Biochemist: The target is TsaB, a tRNA threonylcarbamoyladenosine biosynthesis protein from Paenibacillus: MEHTVETGKILAMDTSTKTLACAIVEKGQVIQASHSAAERNHALKLIPIVQELLALENIASKDLDGIAVGIGPGSYTGVRVGVTAAKTLAWTLDKPVAAVSSLYALALTGAAQAESVIQDLPEHAKLIVYPMMDARRGQVYTGSFAGGREKLLRLIRHQDELAALEEGLIRQREDEIILFEKIVMQAADQLQAESDVHILFAGETSPQQEAIEAIQAAHADRVHLMPCEIHAGWIGRAGELLLRQGKTTPAHQLEPNYAQLTEAETKLKAREQAASEPS

The starting design is a 67-residue minibinder: MDKSFEEFLKMFGSFDKEDKKIFAIFLALLFDYEEIKEWFKDDEDLEILDEALDEIRKNPKFKRSFR

Computed backbone of the complex, before any changes:
């Protein structure tokens, strides 16, 4: 059909983690991608990477049809770089922008890399995915997403089917910063309440390895681990779906998801008033 | 989307200094200097544009233009 100079090319970016993730996605397919180690000068690395991706595919920036960007949570300065780049490109090129949760993209990345785990799930099992970014002091940025075996297999095996995104992983909890021990308690409760629940911890799992191993020991074949880093293809696919649905964000309203700023301010105020509560 | 000086001021004013530099770099790569210099009306804004141009000049990995 139309793989030449047709519309539908989405530039995807996520700078929320230690990986600078960029891709060009068209009709659910990743046509070019770059994933590299991030450093303090994210913007000075991001811009040349975007230029190189466009050049490799002979795409002029004006020929992009939209921008998709991971809005975090994650590294404070890192998230701002990607969001600023997306705002600038969307404004200057007069193109729509879609805001994608970086944790949602991390959950999708982890699930896609866990195909053998998903294929071996019992027929009626539900997988709960906790994407994880290290937030220091025993905390993680996380949320939770759930999917059934068949819809997850469809999602990860037919990645260009954008409709499968709506059914494959369904958000259960909003993005938050929280002590990982609280997440372990929630996961254990889920495992005890329903015998057909499996847990997948995906992403930056190393800082929490000991805690994950403990819950694995208690629930052996129902707790899974998938260390991974965001693949920008999932930012692009999720963003393309949003753009097709008209769920865009005006460039001047595009903002990082500073889960820490909303929840952290609340937690700090509660602690300052002599009441100490875990989040 | 209608680009105007008012829209520039809204976008530019929403950024701190470091983010303003990122914005200026993209503008300098997407537009000719003559097109954008009039948007940077005061000395502080022009300094940010000059810093952005210096970053582009110093870094051989920057292409001259997105265009």
């Amino acid at each position: 059909m139309e793989h030449t100079v047709e519309t539908g090319k989405i530039l995807a970016m996520d700078t929320s983690t230690k990986t600078l993730a960029c891709a060009i996605v068209e009709k659910g397919q990743v046509i070019q991608a770059s994933h590299s180690a991030a450093e303090r000068n994210h913007a000075l690395k991001l811009i040349p990477i975007v230029q190189e991706l466009l050049a490799l595919e002979n795409i002029a920036s004006k020929d992009l049809d939209g921008i998709a960007v991971g809005i975090g949570p994650g590294s404070y300065t890192g998230v701002r770089v990607g969001v600023t780049a997306a705002k600038t490109l969307a404004w200057t090129l007069d193109k729509p922008v879609a805001a994608v949760s970086s944790l949602y993209a991390l959950a999708l990345t982890g699930a896609a890399q866990a195909e053998s785990v998903i294929q071996d799930l019992p027929e009626h099992a539900k997988l709960i995915v906790y994407p994880m970014m290290d937030a220091r002091r025993g905390q993680v940025y996380t949320g939770s997403f759930a999917g059934g075996r068949e819809k997850l297999l469809r999602l990860i095996r037919h990645q260009d089917e954008l409709a499968a995104l709506e059914e494959g992983l369904i958000r259960q909890r909003e993005d938050e910063i929280i002590l990982f021990e609280k997440i372990v308690m929630q996961a254990a409760d889920q495992l005890q309440a329903e015998s057909d629940v499996h847990i997948l911890f995906a992403g930056e799992t190393s800082p929490q390895q000991e805690a994950i191993e403990a819950i694995q020991a208690a629930h052996a074949d129902r707790v899974h681990l998938m260390p991974c880093e965001i693949h920008a293809g999932w930012i692009g696919r999720a963003g393309e779906l949003l753009l097709r649905q008209g769920k865009t964000t005006p460039a001047h309203q595009l903002e990082p998801n500073y889960a820490q700023l909303t929840e952290a301010e609340t937690k700090l105020k509660a602690r300052e008033q002599a009441a100490s509560e875990p989040s | 989307m209608d680009k105007s000086f008012e829209e520039f001021l809204k976008m530019f004013g929403s950024f701190d200094k470091e983010d303003k530099k990122i914005f200026a770099i993209f503008l300098a790569l997407l537009f000719d200097y003559e097109e954008i210099k009039e948007w940077f009306k005061d000395d502080e804004d022009l300094e940010i544009l000059d810093e952005a141009l210096d970053e582009i000049r110093k870094n051989p990995k920057f292409k001259r233009s997105f265009r």

How does it sit?

Structural biologist: Its second helix lays Ile22, Phe23, Ile25, Phe26 and Leu30 across a largely nonpolar target surface that includes Ile47, Val81, Ala85, Thr88 and Thr92. Its first helix meets target Trp91, and its tail runs past target Pro48 and Gln51. All structures and binding effects here are computed predictions, not measurements.

Biochemist: What does the binder mutation I22F do?

Structural biologist: It comes out behind in the prediction. Binder Ile22 fits against target Ala43, Val81 and Thr84. A phenyl ring may be too bulky there, though the variant cannot be placed reliably. The starting design remains the parent sequence, on which the next variant is built.

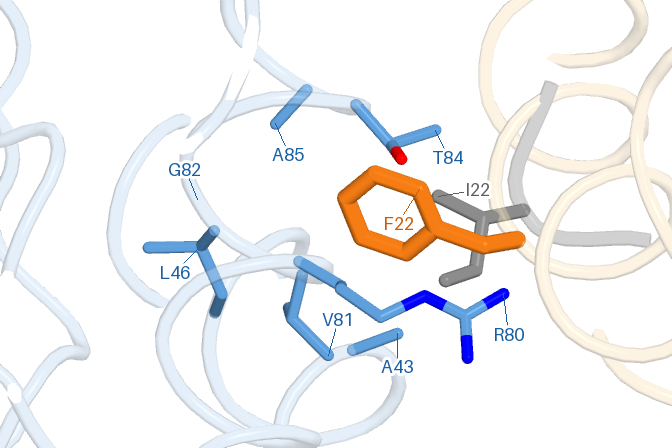
I22F overlaid on the parent's pose near target Ala43, Val81 and Thr84, with the old side chain gray, the new one orange and target residues blue. These views use one predicted model apiece and draw its polar contacts as dashes; the text counts only contacts that most of the models share.

Biochemist: And E55P, in the fourth helix?

Structural biologist: That is predicted to be deleterious and is dropped. Binder Glu55 rests against target Leu44. Where proline would sit is uncertain, but it lacks a backbone amide hydrogen and may distort the helix.

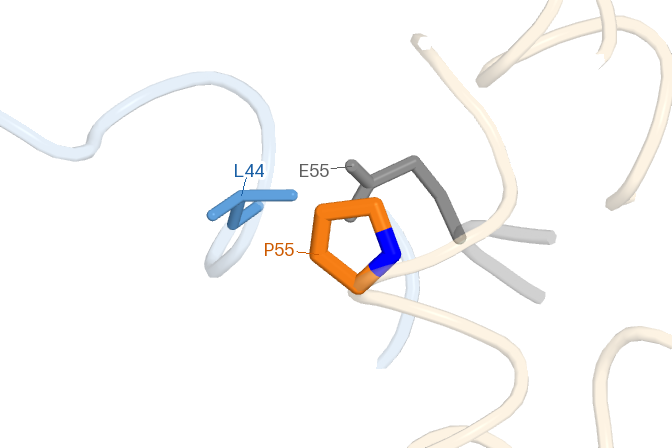
E55P beside target Leu44.

Biochemist: What about L29P, in the second helix?

Structural biologist: The modelled interface deteriorates, so leucine stays. Binder Leu29 only grazes target Ile47 and Gln51, and the variant has no dependable placement. With so little contact to lose, disruption of the main contact helix is the likelier cause.

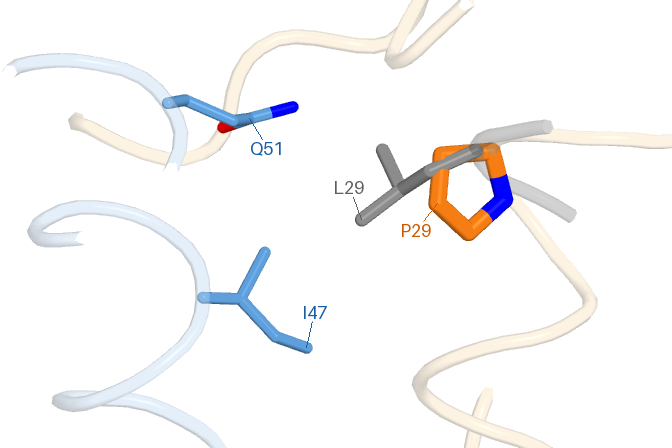
L29P near target Ile47 and Gln51.

Biochemist: How does K61R fare in the tail?

Structural biologist: It is predicted to be neutral, and the parent sequence is unchanged. Binder Lys61 leans on target Pro48. Arginine is also long and positive, so it may serve equally well, although its contacts are unresolved.

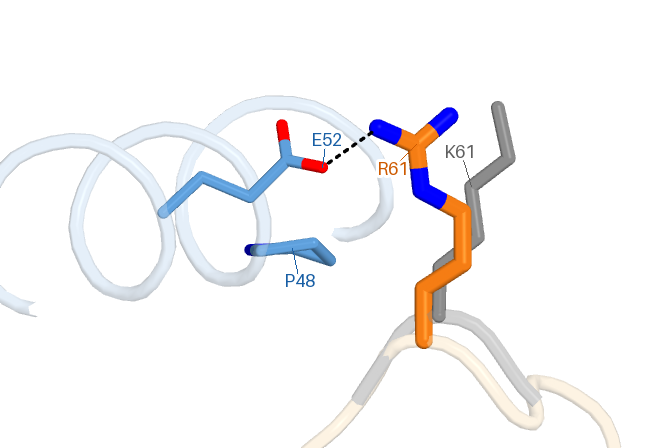
K61R with target Pro48 and Glu52.

Biochemist: What happens with F26L, in the second helix?

Structural biologist: It comes out ahead in the prediction and becomes the parent sequence. Leucine touches the same target residues as phenylalanine: Ile47, Ala85, Thr88 and Leu89. The contacts therefore don't explain the gain; perhaps a smaller, more flexible hydrophobic side chain fits more comfortably.

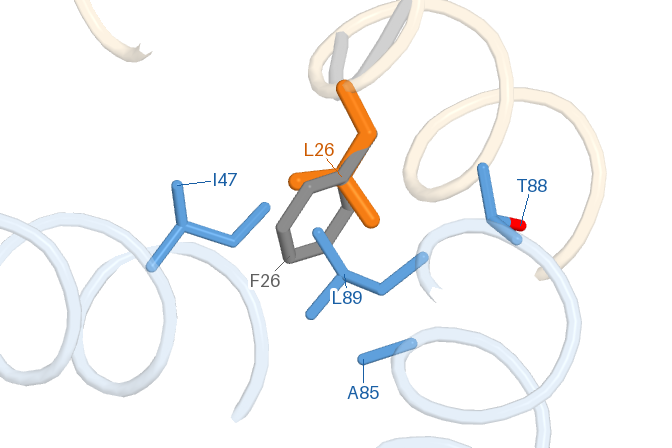
F26L among target Ile47, Ala85, Thr88 and Leu89.

Biochemist: Suppose E7F, M11D, D16W and F62H come together.

Structural biologist: They are predicted to destabilize the complex greatly, and none is kept. In the parent, Glu7 hydrogen-bonds to target Trp91, Met11 lies against target Lys87, Trp91 and His252, Asp16 forms a salt bridge with target Arg80, and Phe62 covers target Ile47 and Pro48. No trustworthy arrangement emerges for the variant. Losing the charge pair or the nonpolar packing could hurt, but the effects can't be separated.

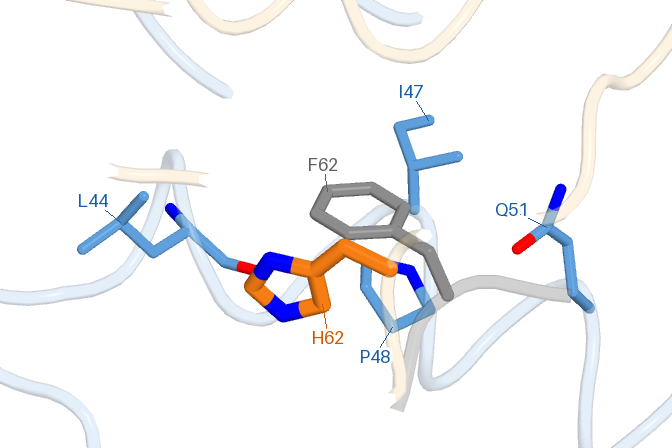
F62H near target Ile47 and Pro48.

Biochemist: And K10I, L29S, F66I and R67K?

Structural biologist: This variant falls far behind in the prediction and is discarded. Binder Lys10, Leu29 and Arg67 hardly reach the target, whereas Phe66 in the tail nestles against target Val50, Gln51, Leu54 and Leu89. Losing that ring is a plausible cause, but there are four mutations and no clear pose.

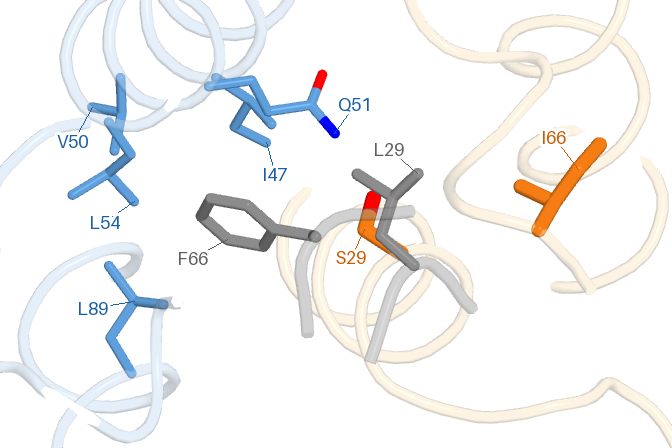
F66I and L29S overlaid on the parent's pose, with target Ile47, Val50, Gln51, Leu54 and Leu89.

Biochemist: What does F23N do alone?

Structural biologist: It is predicted to be strongly deleterious, so phenylalanine stays. From the binder's second helix, Phe23 presses against target Thr88 and Trp91. The asparagine's position is uncertain, but a small polar amide probably cannot replace that broad nonpolar face.

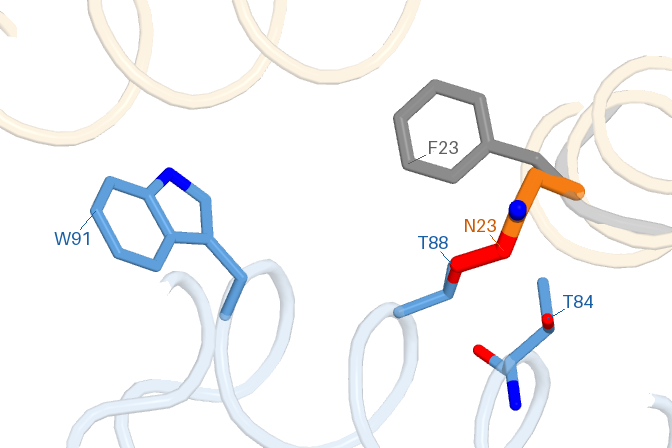
F23N with target Thr84, Thr88 and Trp91.

Biochemist: How about K10E, L30R, F62Y and S65T?

Structural biologist: The modelled interface improves greatly, and all four enter the parent sequence. Binder Glu10 settles against target His252, which lysine only brushes. Binder Arg30 keeps leucine's contact with target Thr92 and adds a hydrogen bond to its backbone, as suits a long side chain tipped with donors. In the tail, Tyr62 preserves the ring packing against target Ile47 and Pro48, and Thr65 gains a backbone hydrogen bond to target Ser61, while Lys63 loses contact with target Gln51. The new polar contacts may help, but no single mutation can take the credit.

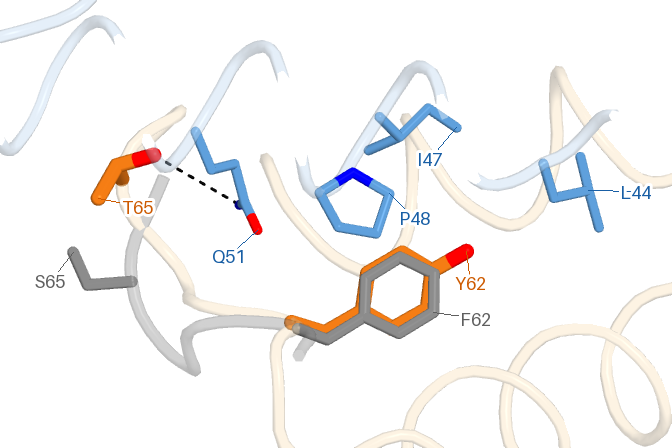
F62Y and S65T with target Ile47, Pro48 and Gln51.

Biochemist: What if L26F puts phenylalanine back now?

Structural biologist: It comes out far behind in the prediction, and Leu26 is retained. The ring meets the same four target residues. Elsewhere, binder Ile22 loses target Val81, while binder Asp19 gains a hydrogen bond to target Thr84, suggesting that the extra bulk shifts the helix. Leucine is favored in both backgrounds.

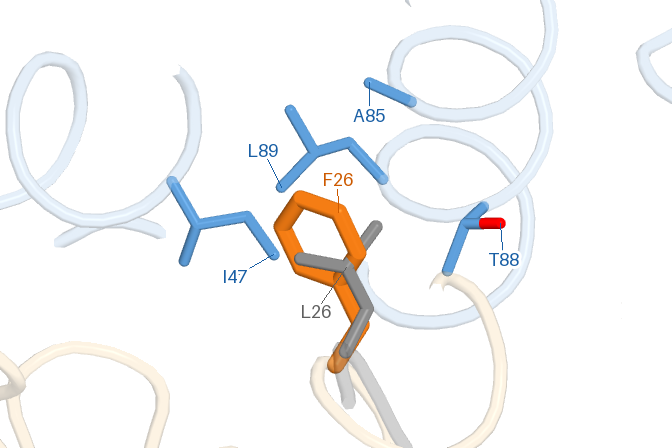
L26F among target Ile47, Ala85, Thr88 and Leu89.

Biochemist: And D19E, early in that helix?

Structural biologist: It is predicted to be beneficial and joins the parent sequence. Binder Asp19 already forms a salt bridge with target Arg80 and touches target Thr84. Glutamate keeps both interactions, adding packing against that arginine and a hydrogen bond to that threonine. Its extra methylene probably gives the same charge a better reach.

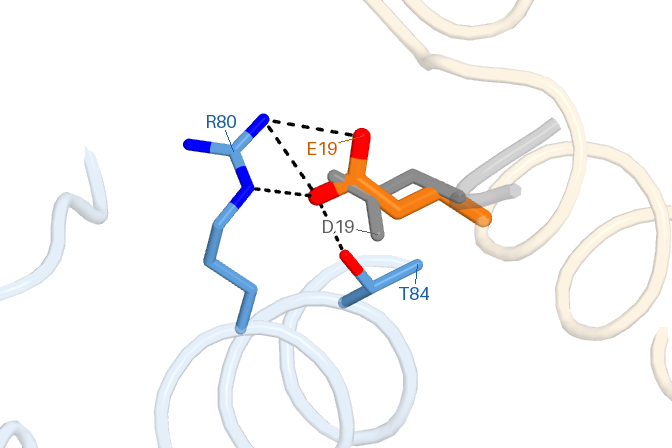
D19E with target Arg80 and Thr84.

Biochemist: What comes of E7G, F8W, I25V and L29W?

Structural biologist: The modelled interface deteriorates sharply, so the parent sequence stands. Binder Trp29 reaches far more of the target than leucine does, including Val50, Leu54 and Leu89. Binder Trp8 packs against target Trp91, and binder Val25 still meets target Ile47. However, binder Gly7 gives up glutamate's contact with target Trp91, and binder Lys3 loses its packing on target Trp91 and Thr92 and its salt bridge to target Asp94. Those losses may outweigh the added contacts.

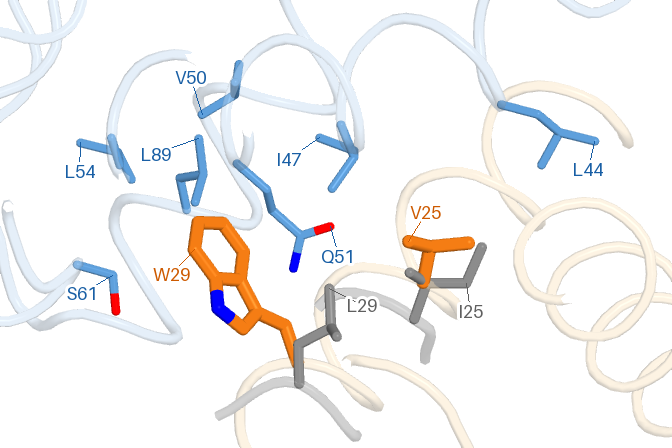
L29W and I25V with target Ile47, Val50, Gln51, Leu54 and Leu89.

Biochemist: And K3H, F8M, E10D and R64I?

Structural biologist: Together they are predicted to destabilize the complex and are not kept. Binder His3 lacks lysine's hydrogen bond to the target Trp91 backbone and its salt bridge to target Asp94, while the shorter Asp10 loses target His252. Binder Ile64 gains target Leu54 but lacks arginine's hydrogen bond to the target Ile59 backbone. Binder Met8 adds packing on target Lys87 and Trp91, apparently too little to compensate.

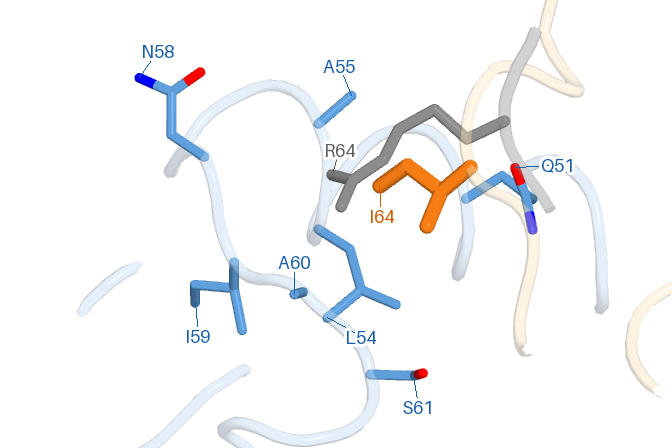
R64I near target Gln51, Leu54, Ala55 and Ile59.

Biochemist: What does M11A do in the first helix?

Structural biologist: It is predicted to be highly deleterious, so methionine stays. Binder Met11 spans target Lys87, Trp91 and His252, whereas alanine makes no consistent contact. Binder Lys3 and Glu7 also lose interactions with target Trp91, although binder Asp16 gains a salt bridge to target Arg80. Methionine's long nonpolar side chain seems to anchor this end of the binder.

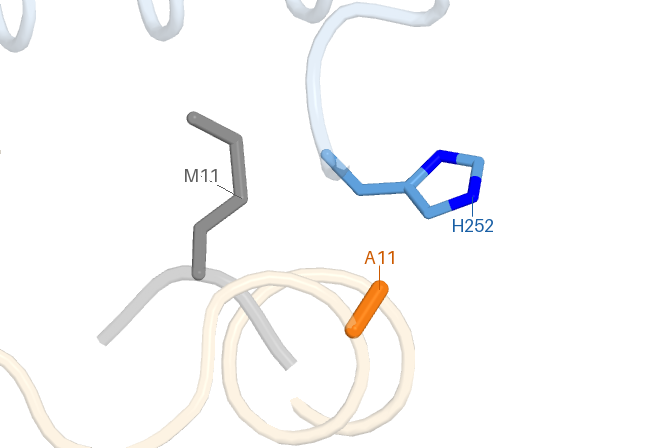
M11A near target His252, with the old binder overlaid on the new pose.

Biochemist: Which design is best overall?

Structural biologist: The one carrying K10E, D19E, F26L, L30R, F62Y and S65T, which comes out far ahead of the start in the prediction and has a confidently modelled interface: MDKSFEEFLEMFGSFDKEEKKIFAILLALRFDYEEIKEWFKDDEDLEILDEALDEIRKNPKYKRTFR

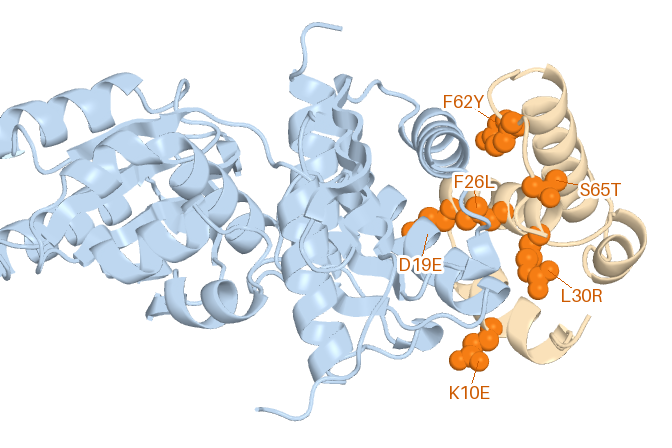
The final complex, with the target pale blue, the binder pale orange and side chains that differ from the start as orange spheres.

Biochemist: So what does this target want from a binder?

Structural biologist: The predictions favor a helix with carefully sized hydrophobic side chains: Ile22 and Leu26 rather than phenylalanines, but aromatic Phe23 against target Trp91. They favor long, nonpolar Met11 beside that same tryptophan, and Glu19 reaching target Arg80 and Thr84. With support only from combined mutations, they also favor binder Lys3, Glu10, Arg30 and Arg64 as long, charged side chains around that core, and aromatic rings at tail positions 62 and 66. They disfavor prolines at helical positions 29 and 55, shrinking the anchors at 11 and 23, and gaining bulky contacts at the expense of those around target Trp91.